The target is a DUF2218 domain-containing protein from Moraxellaceae, possibly just one domain of it. The site is a face of beta strands with adjoining loops, and the binder is a nanobody. The structures and binding effects described here are all computed, not measured.

Target: MSVSTLQLSTEDAARIIKRLANHWRHKMTVSEQPQGTVFEFSPTATATLASDENTLKATLVIADEDADSAHEQQLKLQQVILSHINRMAGVDFDAQWQN

Starting nanobody: QWQLVESGGGLVQAGGSLRLSCTASGFTVVYLLMAWYRQTAGNEREWVAFIITETTKRYAKSVKGRFTISRDNAKNTVYLQMNSLKPEDTAVYYCATADLRSSPTPHFHWGQGTPVTVSS

Co-folded model of the target and the binder:
Amino acid sequence: MSVSTLQLSTEDAARIIKRLANHWRHKMTVSEQPQGTVFEFSPTATATLASDENTLKATLVIADEDADSAHEQQLKLQQVILSHINRMAGVDFDAQWQN
Amino acid sequence: QWQLVESGGGLVQAGGSLRLSCTASGFTVVYLLMAWYRQTAGNEREWVAFIITETTKRYAKSVKGRFTISRDNAKNTVYLQMNSLKPEDTAVYYCATADLRSSPTPHFHWGQGTPVTVSS
């Protein structure tokens, strides 16, 4: 199981997450929970996006025992998540995933 | 501070069942990813299961269909129901959480472990 995190500074985090939820709810299970909005990309890949006053935090969990498959999923979804955050925000954040 | 305490381990015959418990203090399990890991002597800890929500649960291939992870938010406790136990399930079982709100890197918090022995 791998866990990676992304943090970026924005006052718009809640609006961005809402727009992502609206965009992805037609393609995957999206649920709002006390810890944040949970996006189930696949049987092996789940992301949780949370906001506070000045921060958007994303956590990506990959539960694939095949190391090559897990690495490919991680890289792909890290890119997909950040690019969609940028699109929903209308700006490109200077942020990097931590593995 | 943050503590995880596992219990419910013991000696059981192959085909038997055990229920492990993990009680948290210093934080609330409903807000975190909660996981079970296990470790045999001389090996790295291996992932067994995790829970994010009551509908978002995942299992390692070796335990899928036999083990069930669950959470009781009122008791601040996570469970691992282990059925159809095999000698290969013999290990020390650890409860773990990832602090999803910590930045910049994820940190795992671990319990002390509860030993499980499955005899043939």

Numbering runs sequentially along each chain, without an antibody scheme. Initially, the nanobody's Y37, W47, F50 and F108 gather around target M1. CDR1 rests on target P34, CDR2 reaches Q33, Q35 and E40, and CDR3 covers V3 and T5. Each design mutates the running best, which begins as this nanobody.

The first design has Y to E at position 31 and R to L at position 101. Y31 lies against target P34, and R101 makes a backbone hydrogen bond to target K57. Computed binding goes down. The complex cannot be modelled reliably, so new contacts are unknown, but glutamate is probably a poor substitute for an aromatic ring against proline.

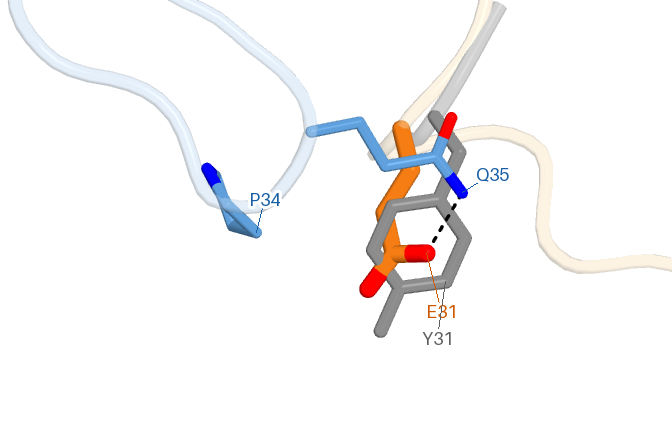
Y to E at position 31 near target P34 and Q35, with the old side chain gray, the new one orange and target residues blue. Each close-up shows one of several predicted models, with close polar atoms joined by dashes; the discussion ignores those that don't recur across predictions.

Next come V to R at position 30 and T to N at position 105. V30 contacts target P34, while T105 grazes target T5 and Q98. The predicted loss is large, with no dependable placement of the binder. A long, charged arginine may suit the proline poorly, though either mutation could be responsible.

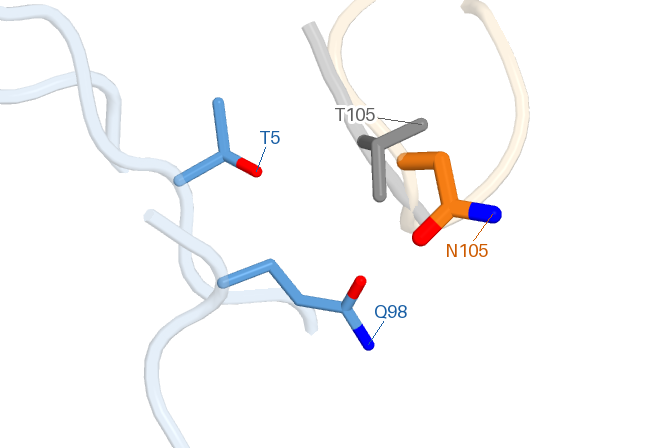
T to N at position 105, beside target T5 and Q98.

A to L at position 98 changes a CDR3 residue with no consistent target contact. The modelled interface improves greatly, and this becomes the running best. L98 brushes target V3 and T59, and binder P104 gains contact with target Q7. Such light contacts hardly explain the gain, so leucine may also fill space beneath CDR3 and steady the loop.

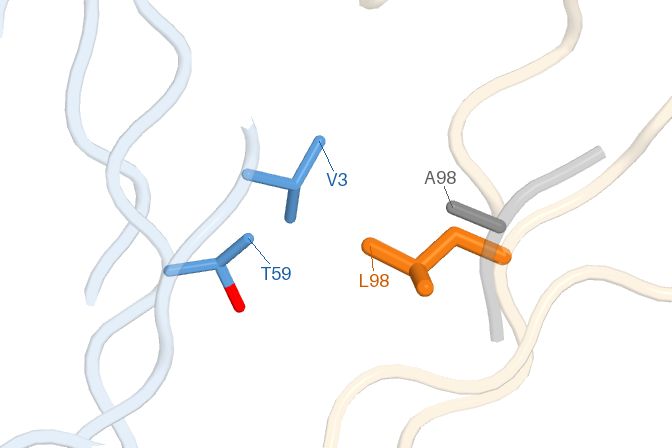
A to L at position 98, with target V3 and T59.

R to N at position 101 replaces a CDR3 arginine that now only skims target K57. Computed binding drops sharply. Asparagine skims the same lysine, while binder V30 loses target P34. The local contacts do not explain this, and an indirect shift in how the binder sits is one possibility.

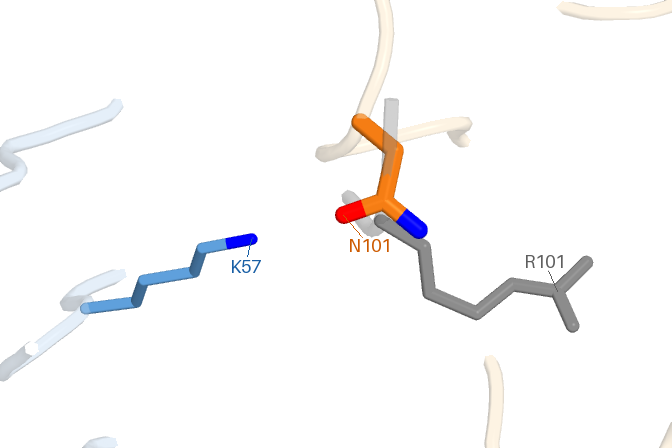
R to N at position 101, next to target K57.

Another design combines V to I at position 30, which rests on target P34, with S to R at position 102, which has no stable partner. A large predicted gain makes it the running best. I30 keeps the proline contact, R102 lightly touches target K57, and binder P104 leaves target Q7. Isoleucine's extra carbon may cover the proline better, but its share of the gain cannot be separated from arginine's.

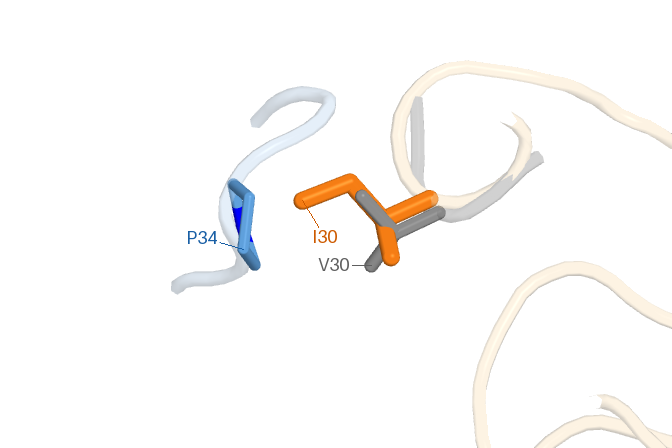
V to I at position 30, with target P34.

R to P at position 58 comes with T to D at position 105. In CDR2, R58 forms a salt bridge with target E40 and a hydrogen bond to the backbone of target P43; T105 grazes target T5 and Q98. The modelled interface deteriorates badly. P58 trades both bonds for contact with target A63, while D105 sits much as threonine did. Other contacts rearrange, with binder Y37 losing target M1. The missing arginine bonds are the likeliest cause.

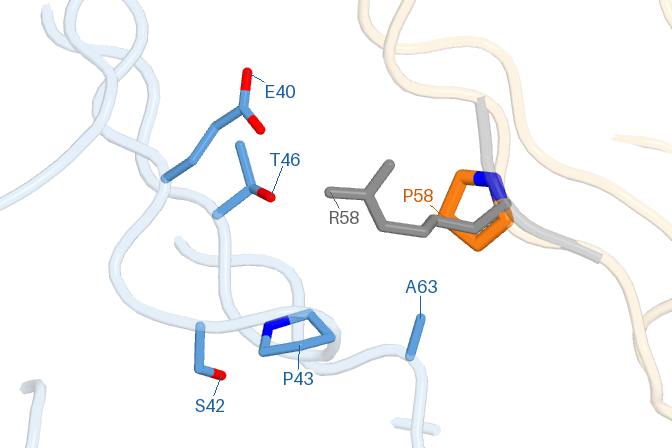
R to P at position 58, among target E40, P43 and A63.

Now take L to H at position 32 and T to S at position 53. L32 has no lasting target contact, and T53 leans on target Q33. Computed binding goes up, and both mutations join the running best. H32 makes a backbone hydrogen bond to target Q35, and S53 retains Q33. Binder L98 and L100 settle against target V3 and T5 respectively, although some contacts with target Q35 and K57 disappear. The smaller serine may ease the fit, but this pair alone cannot show which mutation matters.

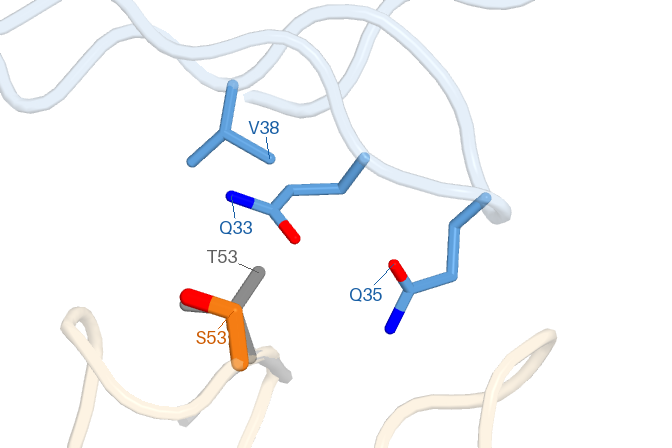
T to S at position 53, near target Q33, Q35 and V38.

Y to D at position 31 and R to F at position 58 replace the ring on target P34 and the arginine bonded to target E40 and P43. The result is a large predicted loss. D31 only grazes target P34 and Q35, while F58 lies against target T44, T46 and A63. The new packing apparently cannot make up for losing both the polar bonds and the cover over the proline.

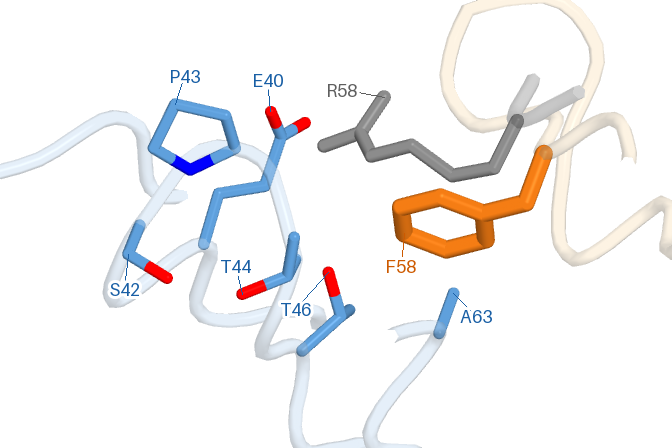
R to F at position 58, with target E40, P43, T44, T46 and A63.

Y to T at position 31 is paired with T to H at position 56. Y31 covers target P34, and T56 in CDR2 touches and hydrogen bonds to target E40. The modelled interface deteriorates. H56 bonds to both E40 and T46 of the target, but T31 scarcely reaches P34 and Q35. Losing the tyrosine plausibly outweighs the added bond, though histidine's bulk could also carry a cost.

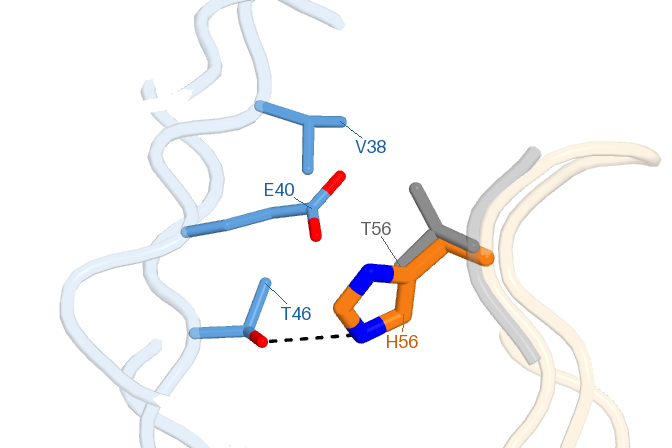
T to H at position 56, beside target V38, E40 and T46.

T to I at position 56 and P to V at position 104 alter two hydrogen-bonding residues: T56 bonds to target E40, and P104 has a backbone bond to target T5. Computed binding is essentially unchanged, so the running best stays. Both bonds vanish, with I56 nestling against target Q33, V38 and E40, and V104 brushing target T5 and Q98. Broader packing may compensate for the lost bonds.

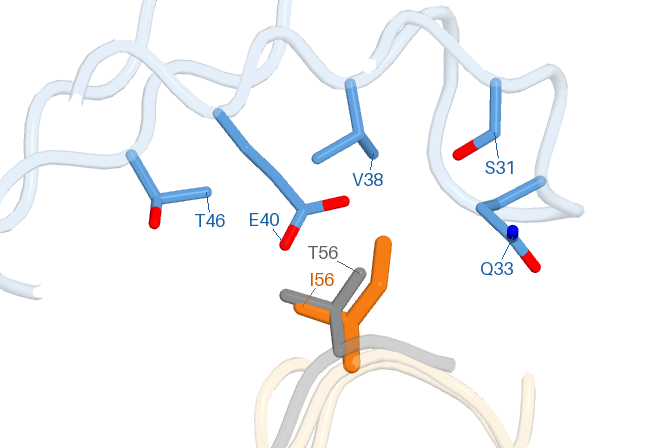
T to I at position 56, among target Q33, V38 and E40.

The following design has T to S at position 55, which skims target S31, Q33 and E40, and H to N at position 107, which has no regular contact. There is no clear predicted gain or loss, and neither mutation is kept. S55 still skims Q33 and E40, N107 finds no partner, and binder P104 picks up target Q98. Both mutated positions appear peripheral.

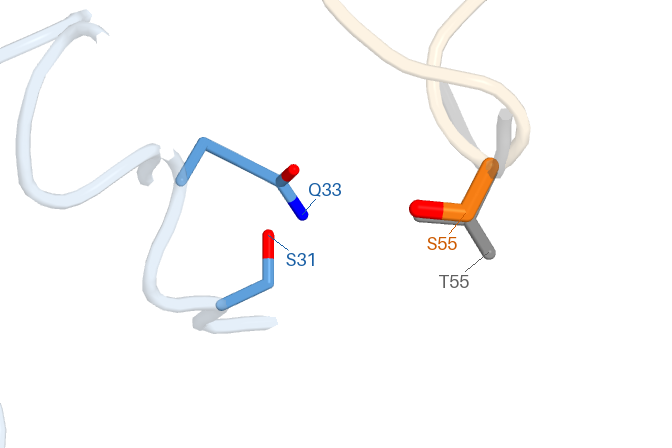
T to S at position 55, near target S31 and Q33.

H to A at position 32 replaces the CDR1 residue with a backbone hydrogen bond to target Q35. Computed binding holds level, and the running best keeps H32. Alanine has no persistent contact, but binder Y31 and L100 now meet Q35. Histidine therefore looks dispensable, which suggests that S53, or simply removing L32, produced the earlier gain.

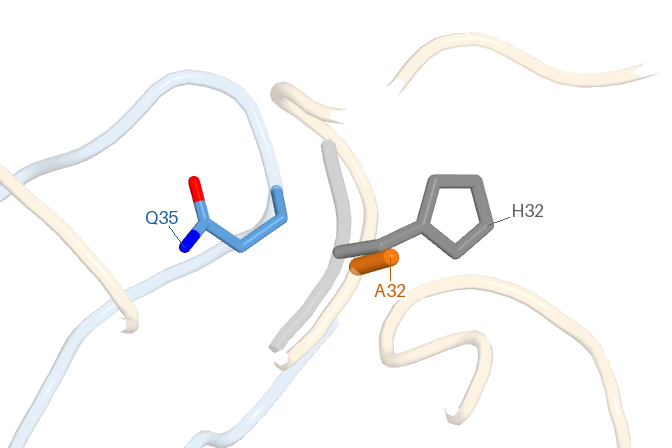
H to A at position 32, with target Q35.

S to R at position 53 and L to Y at position 100 change residues resting on target Q33 and T5, respectively. Computed binding falls steeply, and no trustworthy arrangement of the complex emerges. Both replacements are larger, so crowding against the strands is plausible, though there are no contacts to check this against.

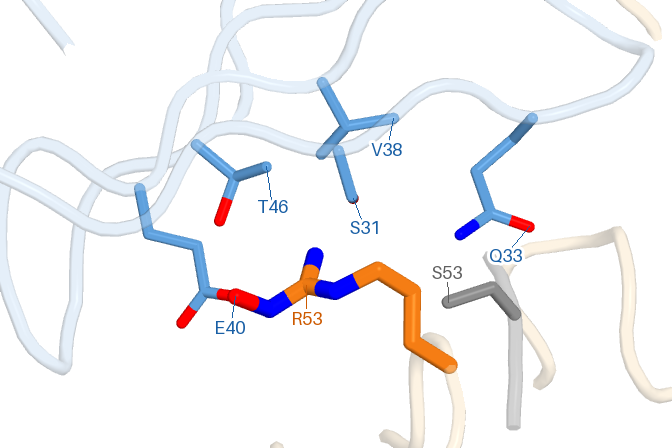
S to R at position 53, near target Q33, V38 and E40.

S to M at position 53 accompanies P to L at position 104. S53 meets target Q33, and P104 has its backbone bond to target T5. This gives a predicted loss. M53 spreads across target Q33, Q35, G36 and V38, while L104 keeps the bond and adds target Q7 and Q98. However, binder I30 and Y31 both lose target P34, and binder I52 loses its backbone bond to target Q35. Methionine may wedge CDR1 away, so that extra local contact costs more useful contact nearby.

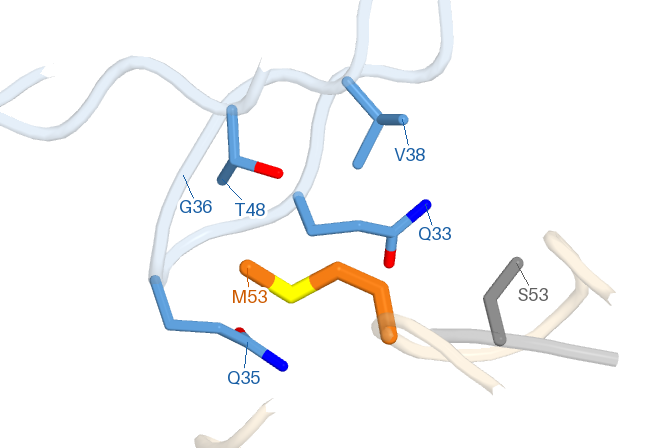
S to M at position 53, with target Q33, Q35, G36 and V38.

T to R at position 56, on its own, replaces the threonine bonded to target E40. The predicted loss is severe, and the binder can no longer be placed with confidence. Arginine near glutamate sounds attractive, but binder R58 already pairs with E40. A second long, positive side chain may crowd or repel it.

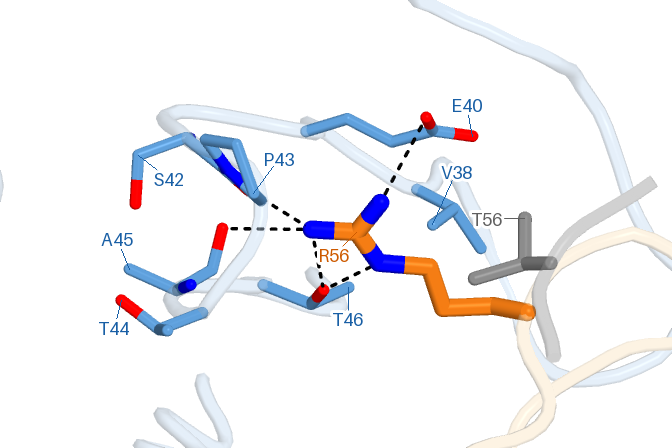
T to R at position 56, among target V38, E40, P43 and T46.

Y to L at position 31 and F to Y at position 108 change the ring on target P34 and the CDR3 ring on target M1 and V3. Computed binding goes down. L31 still meets P34, but Y108 retains only M1, and binder L100 loses target T5. The added hydroxyl may fit poorly in this nonpolar patch, or leucine may cover proline less well than a flat ring does.

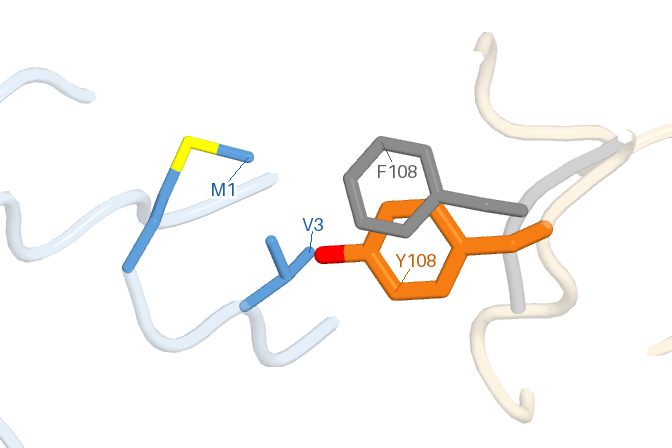
F to Y at position 108, beside target M1 and V3.

The best design overall carries V to I at position 30, L to H at position 32, T to S at position 53, A to L at position 98 and S to R at position 102. It shows a large predicted gain over the start, and its interface is modelled with confidence.

Final nanobody: QWQLVESGGGLVQAGGSLRLSCTASGFTVIYHLMAWYRQTAGNEREWVAFIISETTKRYAKSVKGRFTISRDNAKNTVYLQMNSLKPEDTAVYYCATLDLRRSPTPHFHWGQGTPVTVSS

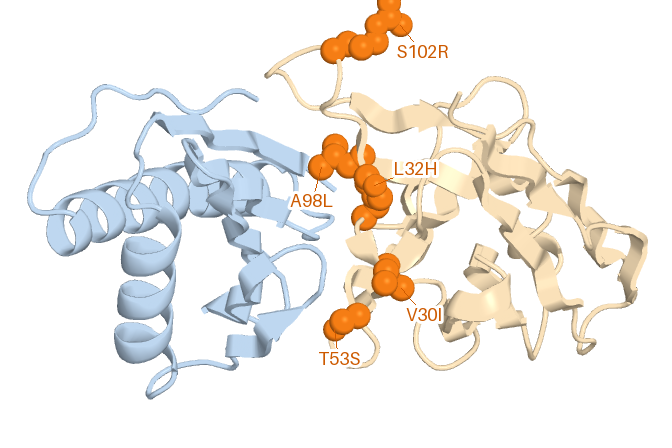
The final complex, with the target pale blue, the binder pale orange and side chains that differ from the start as orange spheres.

For this target, the predictions favor nonpolar cover at two places. Target M1 and V3 take the binder's aromatic Y37, W47, F50 and F108 along with P106 and L98, and that leucine is the only gain isolated by a single mutation. Target P34 takes isoleucine at binder position 30 and tyrosine at 31. Every design replacing Y31 loses computed binding, although each also carries a second mutation.

On the polar side, they favor binder R58 against target E40 and P43, again on evidence from paired mutations, and keeping R101 for reasons its contacts leave unclear. Binder position 53 appears to need a small side chain, and 56 a compact one such as threonine or isoleucine, while 32, 55 and 107 look more tolerant. The changes to avoid, as modelled, are long side chains at 53, arginine at 56, charged residues facing target P34, and trading the E40 salt bridge for extra packing.